The binder covers a largely β-stranded surface of an MBL fold metallo-hydrolase from Bacteroidaceae. This surface takes in strands near both ends of the target chain shown, the hydrophobic side chains between them, and several adjoining loops. All structures and binding outcomes here are computed predictions, not laboratory measurements.

Target sequence: MKIKKFEFNMFPVNCYVLSDETKEAVIIDAGCFYEEEKQALKRYIDSNNLTVKHLLNTHLHLDHIFGNPFLLQEYGLKAEANQADEFWLEQAPAQSRMFGFQLPEAPVPLGKYICDGDIITF

Starting minibinder, 64 residues: MLPIFIRYEPGRPVEIEIVSPGAPNPRPFSNEELPELVGPGADEVELTAEELAAALEELRRRRQ

Structure prediction before any mutation:
């Protein structure tokens, strides 16, 4: 198994890409905010011929979700997260204004809810 | 393929745990263990199934 760590955005936040010899992968907390960060993530996925099976968020605060719209556009990936955190998506625009920056894209909806005890195999 | 176990407690971030198929009754580790698996000063690590199982066992031992 390969574990790739990216450090993204101004906070910063760690993003992880887990993959194995099948080239199937999972992305965790895609916090890419700046264009060069999005392109670095895209280049890693493409140059390693990865098939991303799941996009997961451990938290839905804005700094953990900056890159989710980009991944939806580029790969059709929809984030999977706990429903109890879904309200953070609605609050992200207001929080970005509080911190003095503009979101790169509007937040996108979750594709699936994950619950305690779920197992994801890739 | 490696199973990822999802653990959620209200008021805490979701924990994502890698389950090693080689370890007897493995205690899944949270995404907080991912930095320790990669190691300080590194951006990437590649582990065999045996190496991953050993690393997770060592982390479990240290967290007594």
């Amino acid at each position: 198994m390969k574990i790739k760590k990216f450090e993204f955005n101004m906070f910063p936040v760690n993003c992880y890409v887990l993959s194995d010899e099948t080239k199937e992968a999972v992305i965790i907390d895609a916090g890419c905010f700046y264009e060069e960060e999005k392109q670095a993530l895209k280049r890693y996925i493409d140059s390693n011929n990865l098939t991303v099976k799941h996009l997961l968020n451990t938290h839905l605060h804005l700094d953990h979700i900056f890159g989710n719209p980009f991944l939806l556009q580029e790969y059709g990936l929809k984030a999977e997260a706990n429903q109890a955190d879904e309200f953070w998506l609605e609050q992200a625009p207001a929080q970005s204004r509080m911190f003095g920056f503009q979101l790169p894209e509007a937040p996108v909806p979750l594709g699936k809810y994950i619950c305690d005890g779920d197992i994801i195999t890739f | 393929m490696l199973p990822i176990f999802i653990r959620y407690e209200p008021g805490r971030p979701v924990e994502i745990e890698i389950v090693s198929p080689g370890a007897p009754n493995p205690r899944p580790f949270s995404n907080e263990e991912l930095p320790e698996l990669v190691g300080p000063g590194a951006d990437e690590v590649e582990l065999t199934a045996e190496e991953l199982a050993a690393a997770l066992e060592e982390l479990r031992r240290r967290r007594q």

Each candidate carries substitutions in the binder and is compared with the incumbent, the best design so far. The first incumbent is the starting design, which has no reliably predicted position on the target.

## Candidate 1

Ile6→Ser and Glu46→Lys alter strands 1 and 3, where no contacts can be assigned. Predicted binding is weakened relative to the incumbent. The pose remains uncertain, so contacts cannot explain the loss.

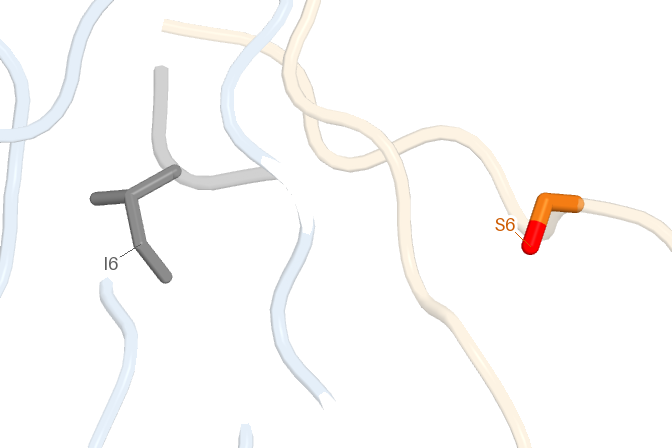
Ile6→Ser, with the old binder overlaid on the new pose, the old side chain gray and the new orange; target residues, blue elsewhere, are too distant to appear. Each close-up shows one of several predicted models, with close polar atoms joined by dashes; the text counts only contacts that most of the models share.

## Candidate 2

Asn31→Gln and Leu52→Glu replace residues of helices 1 and 2 with no known partners. The modelled complex seems more loosely bound. It still lacks a dependable geometry, leaving the cause open.

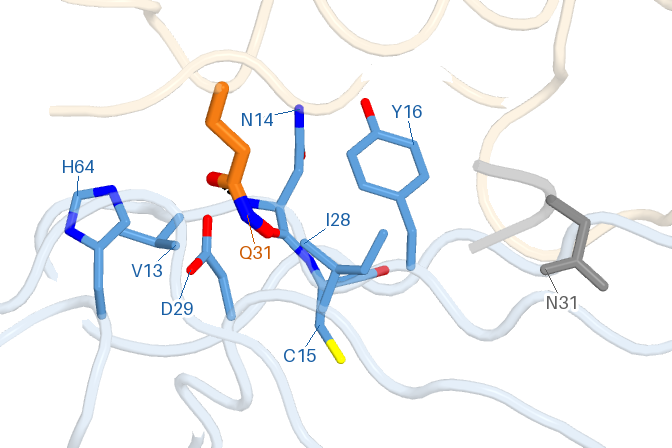
Asn31→Gln, with the old binder overlaid on the new pose, near target Tyr16, Ile28 and Asp29.

## Candidate 3

Phe5→Val shrinks a strand 1 residue whose contacts are undefined. Modelling suggests that affinity stays about the same, and the placement remains unresolved.

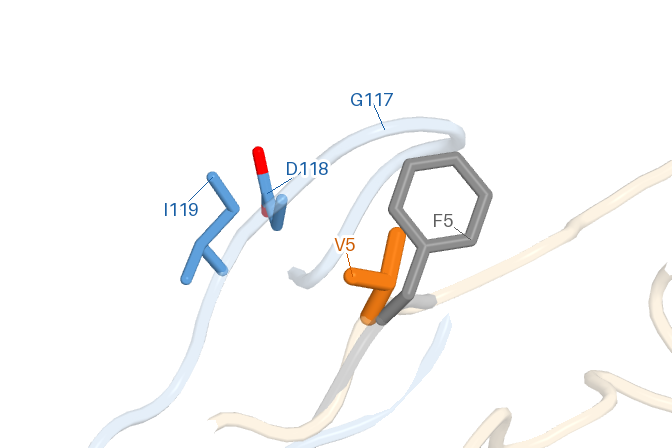
Phe5→Val beside target Gly117, Asp118 and Ile119.

## Candidate 4

Met1→Asn and Leu47→Glu change the N-terminus and strand 3, neither with assignable contacts. The candidate is predicted to be a weaker binder than the incumbent. No trustworthy pose emerges to show why.

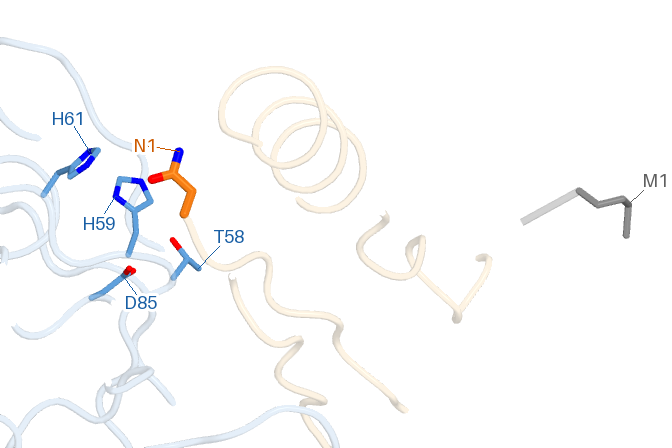
Met1→Asn, with the old binder overlaid on the new pose, near target Thr58, His59, His61 and Asp85.

## Candidate 5

Asp43→Glu lengthens an acidic loop residue with no established partner. The computed effect on binding is essentially null, and the pose stays unsettled.

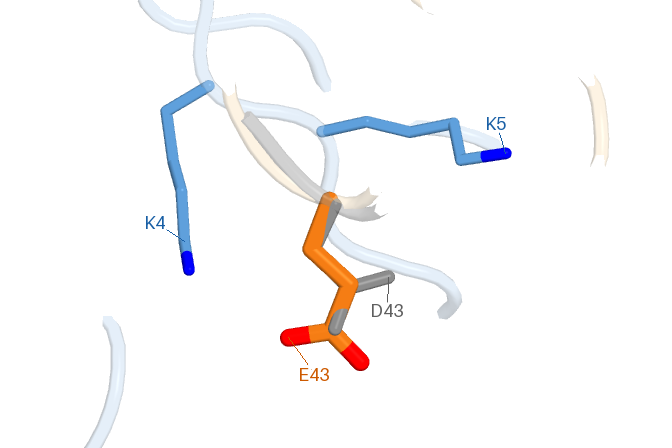
Asp43→Glu beside target Lys4 and Lys5.

## Candidate 6

Pro3→Glu replaces a strand 1 proline whose contacts are unknown. Predicted binding is greatly improved. The binder now takes a defined pose, with Glu3 against target Thr121. Proline lacks an amide hydrogen and distorts β-strands, so its removal may matter more than the added charge, by letting strand 1 pair with the target. This candidate becomes the incumbent.

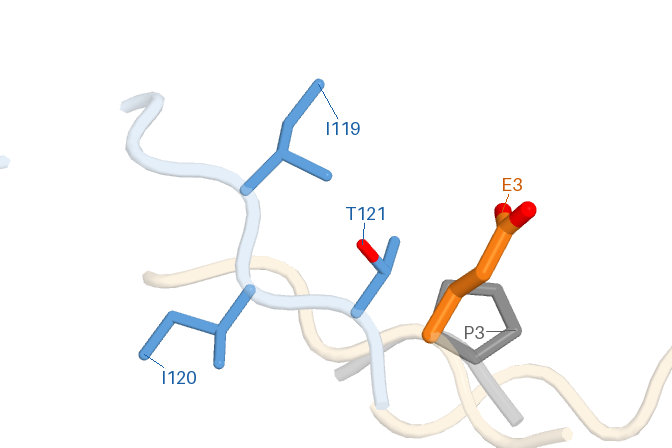
Pro3→Glu beside target Ile119, Ile120 and Thr121.

## Candidate 7

Phe5→Glu replaces a ring resting on target Ile119, and Leu34→Phe enlarges a helix 1 residue touching target Ile3, Tyr16 and Leu18. The modelled complex seems about as tightly bound. Both positions keep their partners, and Glu5 adds target Gly117, suggesting that position 5 need not be aromatic.

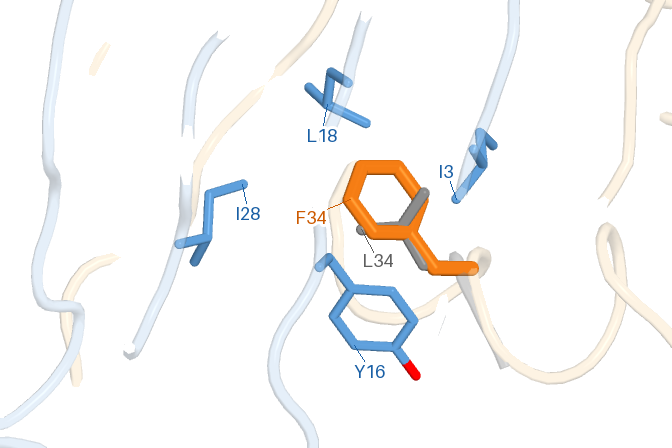
Leu34→Phe among target Ile3, Tyr16, Leu18 and Ile28.

## Candidate 8

Arg12→Lys changes a loop residue with no lasting target contact, while Val45→Ile changes a strand 3 residue that touches target Ile3 and hydrogen-bonds to it, backbone to backbone. Modelling suggests that the binder retains its affinity. The contacts persist, as expected for conservative changes that spare the main chain.

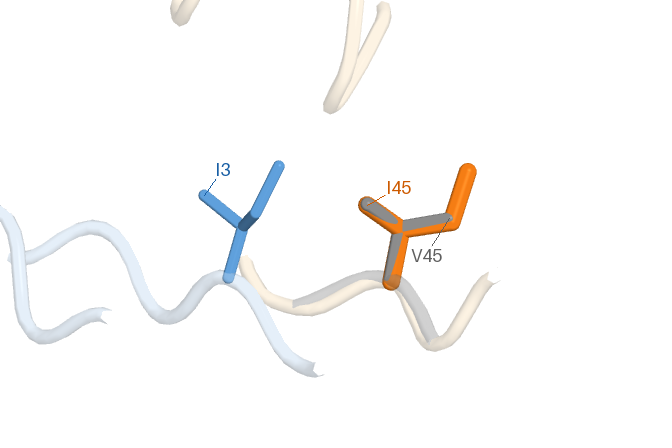
Val45→Ile beside target Ile3.

## Candidate 9

Ile18→Val trims a strand 2 residue lying against target Leu18, and Leu34→Ile reshapes the contact with target Ile3, Tyr16 and Leu18. The candidate is predicted to be a stronger binder. Val18 keeps its partner and Ile34 keeps only target Tyr16, while binder Leu2 gains target Leu18 and Asp20, and binder Phe29 gains target Ile3. The pair may let neighbouring residues settle closer, though neither can be credited alone. Both are carried forward.

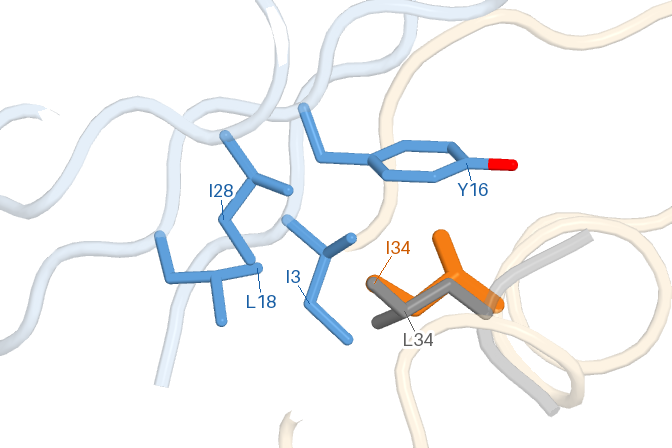
Leu34→Ile among target Ile3, Tyr16, Leu18 and Ile28.

## Candidate 10

Phe5→Lys replaces the ring on target Ile119. Tyr8→Phe alters a loop residue that touches target Asn82 and Asp116, with a backbone hydrogen bond to the latter. The computed effect on binding is roughly null. Lys5 only grazes target Asp118, while Phe8 preserves the tyrosine's contacts, so the hydroxyl appears dispensable.

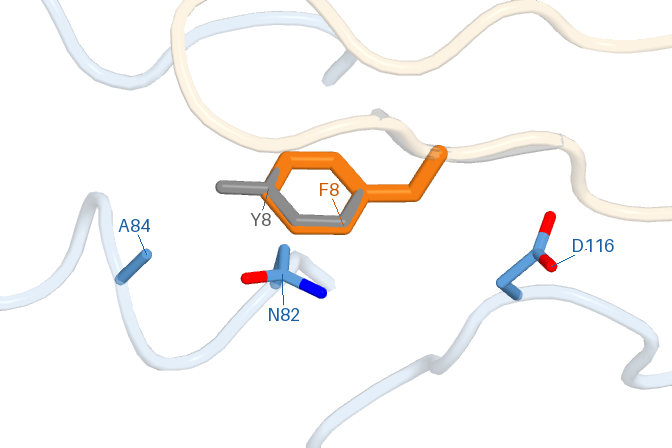
Tyr8→Phe beside target Asn82, Ala84 and Asp116.

## Candidate 11

Phe5→Gln changes only the residue lying on target Ile119. Predicted binding is about unchanged. Gln5 merely brushes target Asp118, while binder Glu3 picks up target Ile119, perhaps compensating for the missing ring.

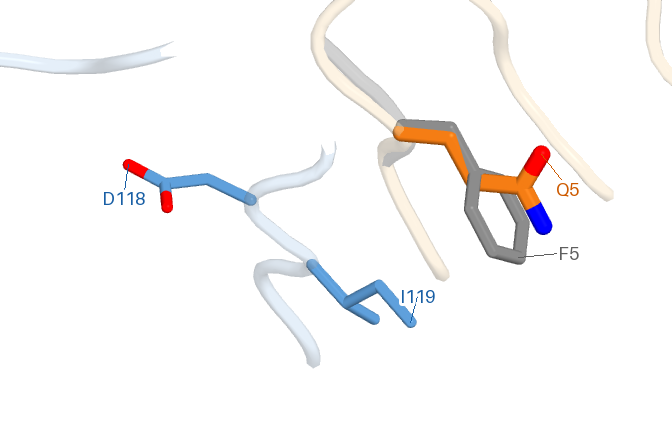
Phe5→Gln beside target Asp118 and Ile119.

## Candidate 12

Tyr8→Arg replaces the ring against target Asn82 and Asp116, and Asn31→Leu replaces a helix 1 residue that scarcely reaches target Tyr16 and Thr58. The modelled complex seems more tightly bound. Arg8 keeps the earlier contacts and adds a salt bridge to target Asp85, while Leu31 nestles against target Tyr16 and Ile28. Charge pairing and hydrophobic burial could each contribute. Both substitutions enter the incumbent.

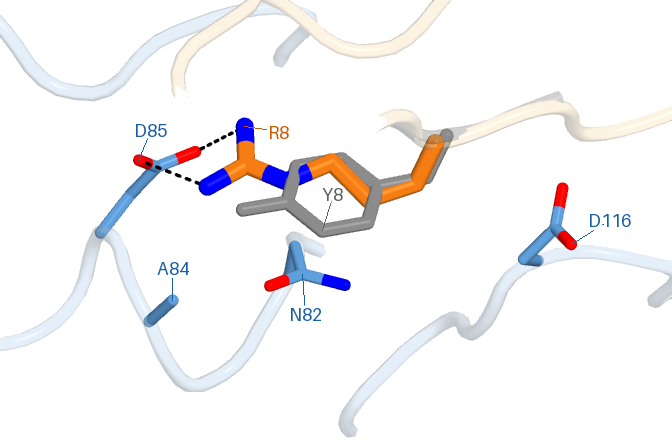
Tyr8→Arg beside target Asn82, Asp85 and Asp116.

## Candidate 13

Met1→Arg alters a residue that touches target Thr121 and makes a backbone hydrogen bond to target Asp20. Modelling suggests that affinity is retained. Both contacts survive, probably because arginine's long stem can stand in for methionine.

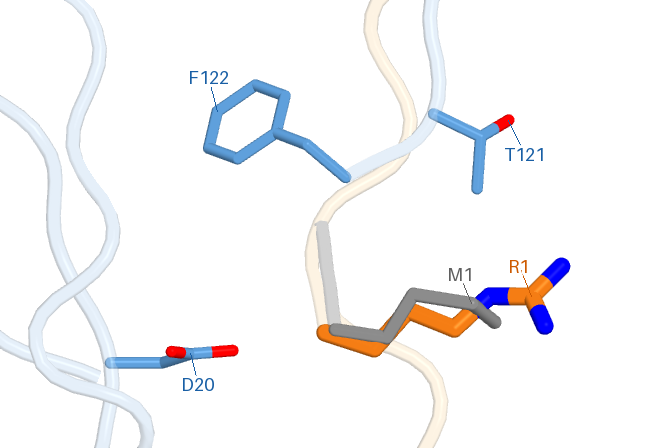
Met1→Arg beside target Asp20, Thr121 and Phe122.

## Candidate 14

Leu2→Ser shortens a strand 1 residue touching target Met1, Leu18, Ser19, Asp20 and Phe122. Pro35→Met replaces a helix 1 residue that skims target Tyr16. The candidate is predicted to bind much like the incumbent. Ser2 loses most of that packing but stays paired with target Phe122 and makes a backbone hydrogen bond to target Asp20. Met35 reaches target Ile3, Lys5 and Tyr16, so losses and gains may cancel.

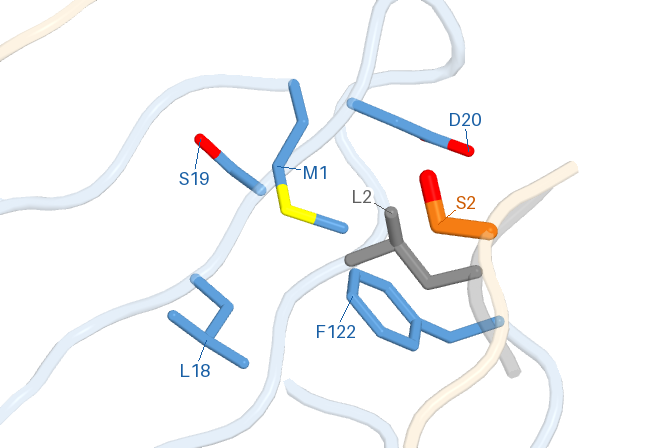
Leu2→Ser among target Met1, Leu18, Asp20 and Phe122.

## Candidate 15

Val14→Glu changes a loop residue that touches target Thr58 and pairs with its backbone, while Ile34→Met changes one now contacting target Ile3 and Tyr16. The computed effect on binding is strongly unfavorable. Glu14 keeps its partner and adds target Ile114, Met34 trades target Ile3 for Leu18, and binder Pro13 loses target His59. A carboxylate against isoleucine may be costly, but the methionine could share responsibility.

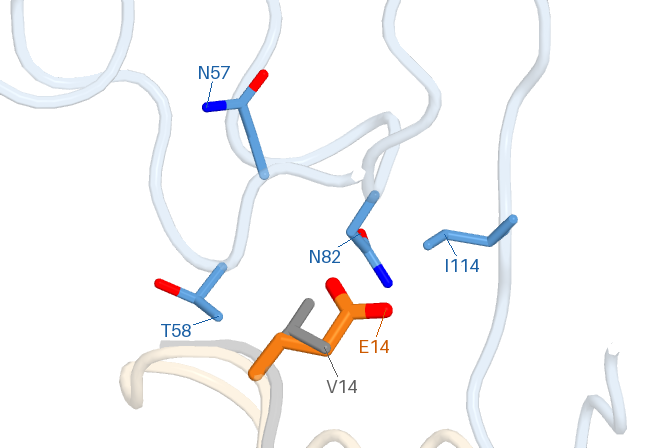
Val14→Glu beside target Thr58, Asn82 and Ile114.

## Candidate 16

Asp43→Leu and Glu44→Tyr replace two acids at the entry to strand 3. Asp43 forms a salt bridge with target Lys4 and a backbone bond with Lys5, while Glu44 touches target Lys2 and Lys4 and hydrogen-bonds to target Tyr44. Predicted binding is greatly weakened. Leu43 makes only glancing contacts, the new tyrosine keeps only target Lys4, and binder Val45 loses its backbone bond to target Ile3. Removing negative charge beside these lysines plausibly loosens the strand pairing.

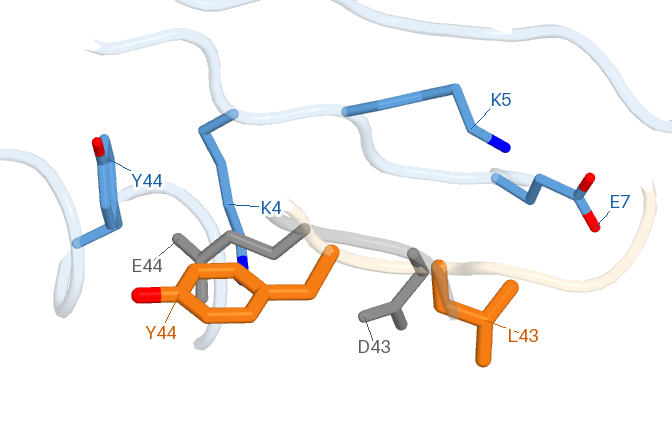
Glu44→Tyr and Asp43→Leu, with the old binder overlaid on the new pose, near target Lys4, Lys5, Glu7 and Tyr44.

## Candidate 17

Val18→Lys replaces a residue against target Leu18, and Leu47→Asp replaces one whose backbone pairs with target Met1. The modelled complex seems far more loosely bound. The binder no longer has a reliable pose, possibly because one or both charges disrupt hydrophobic packing at the interface or within its own fold.

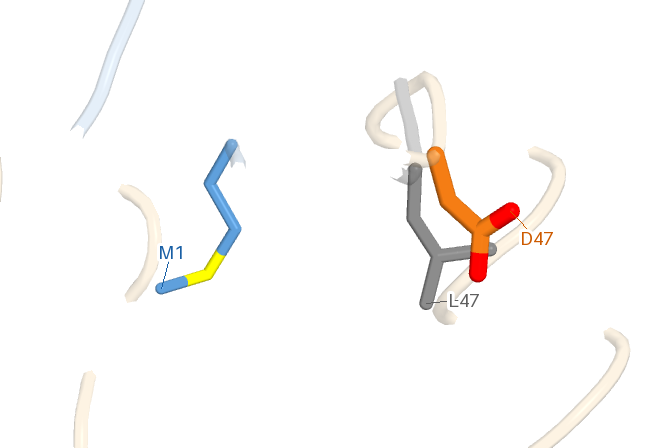
Leu47→Asp beside target Met1.

## Candidate 18

Met1→Glu alters the residue at target Asp20 and Thr121, and Leu31→Phe enlarges the one against target Tyr16 and Ile28. Modelling suggests a large loss of affinity. Both positions keep their partners and Phe31 adds target Thr58, so their contacts do not explain it. Repulsion from target Asp20 or crowding by the ring is possible.

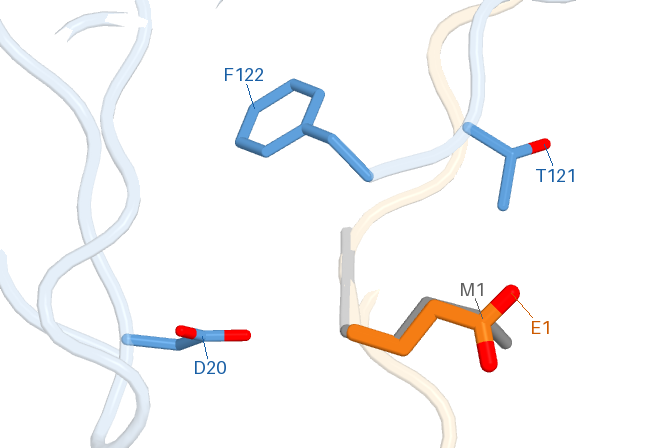
Met1→Glu beside target Asp20, Thr121 and Phe122.

## Candidate 19

Met1→Ile changes the residue at target Asp20 and Thr121, while Val38→Met lengthens a helix 1 residue touching target Ile3. The candidate is predicted to be a weaker binder. Met38 adds target Lys5, but Ile1 loses target Thr121 and binder Leu31 loses target Tyr16. The lost packing may outweigh the gain.

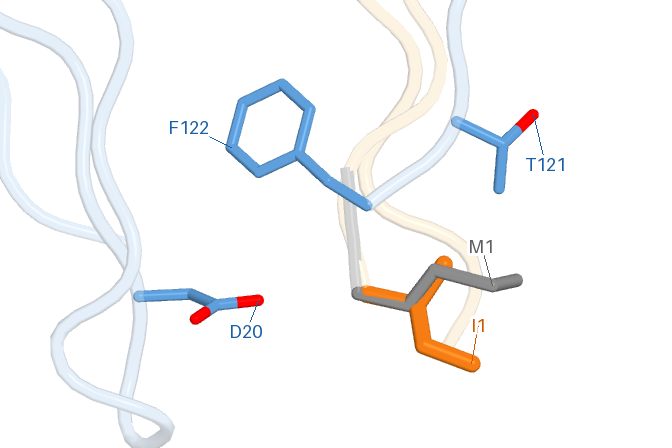
Met1→Ile beside target Asp20, Thr121 and Phe122.

## Resulting design and target preferences

The best design is candidate 12, which carries Pro3→Glu, Tyr8→Arg, Ile18→Val, Asn31→Leu and Leu34→Ile. It has a confidently modelled interface and is predicted to bind far better than the starting design.

Final sequence: MLEIFIRREPGRPVEIEVVSPGAPNPRPFSLEEIPELVGPGADEVELTAEELAAALEELRRRRQ

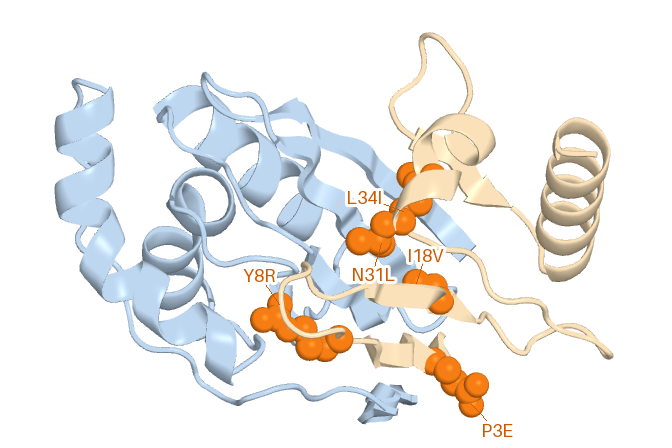
The final complex, with the target pale blue, the binder pale orange and side chains that differ from the start as orange spheres.

The predictions favor a binder that pairs its backbone with both ends of the target chain. Binder Leu2, Ile4 and Ile6 run along target Gly117 to Phe122, while binder Asp43, Val45 and Leu47 pair with target Lys5, Ile3 and Met1. Replacing proline at binder position 3 gives the clearest predicted gain, probably by permitting a regular strand.

Between these strands, the predictions favor aliphatic side chains at binder positions 16, 18, 31, 34 and 38, covering target Ile3, Tyr16, Leu18, Ile28 and Leu56. Around them, complementary charges are preferred: arginine at binder position 8 for target Asp85, and acids at 43 and 44 for target Lys2 and Lys4. Binder position 5 tolerates varied side chains.

The changes to avoid are charges at binder positions 14, 18 and 47, removal of both acids at 43 and 44, Glu1 with Phe31, and Ile1 with Met38. These warnings all come from paired substitutions, so each residue's share of the predicted loss remains uncertain.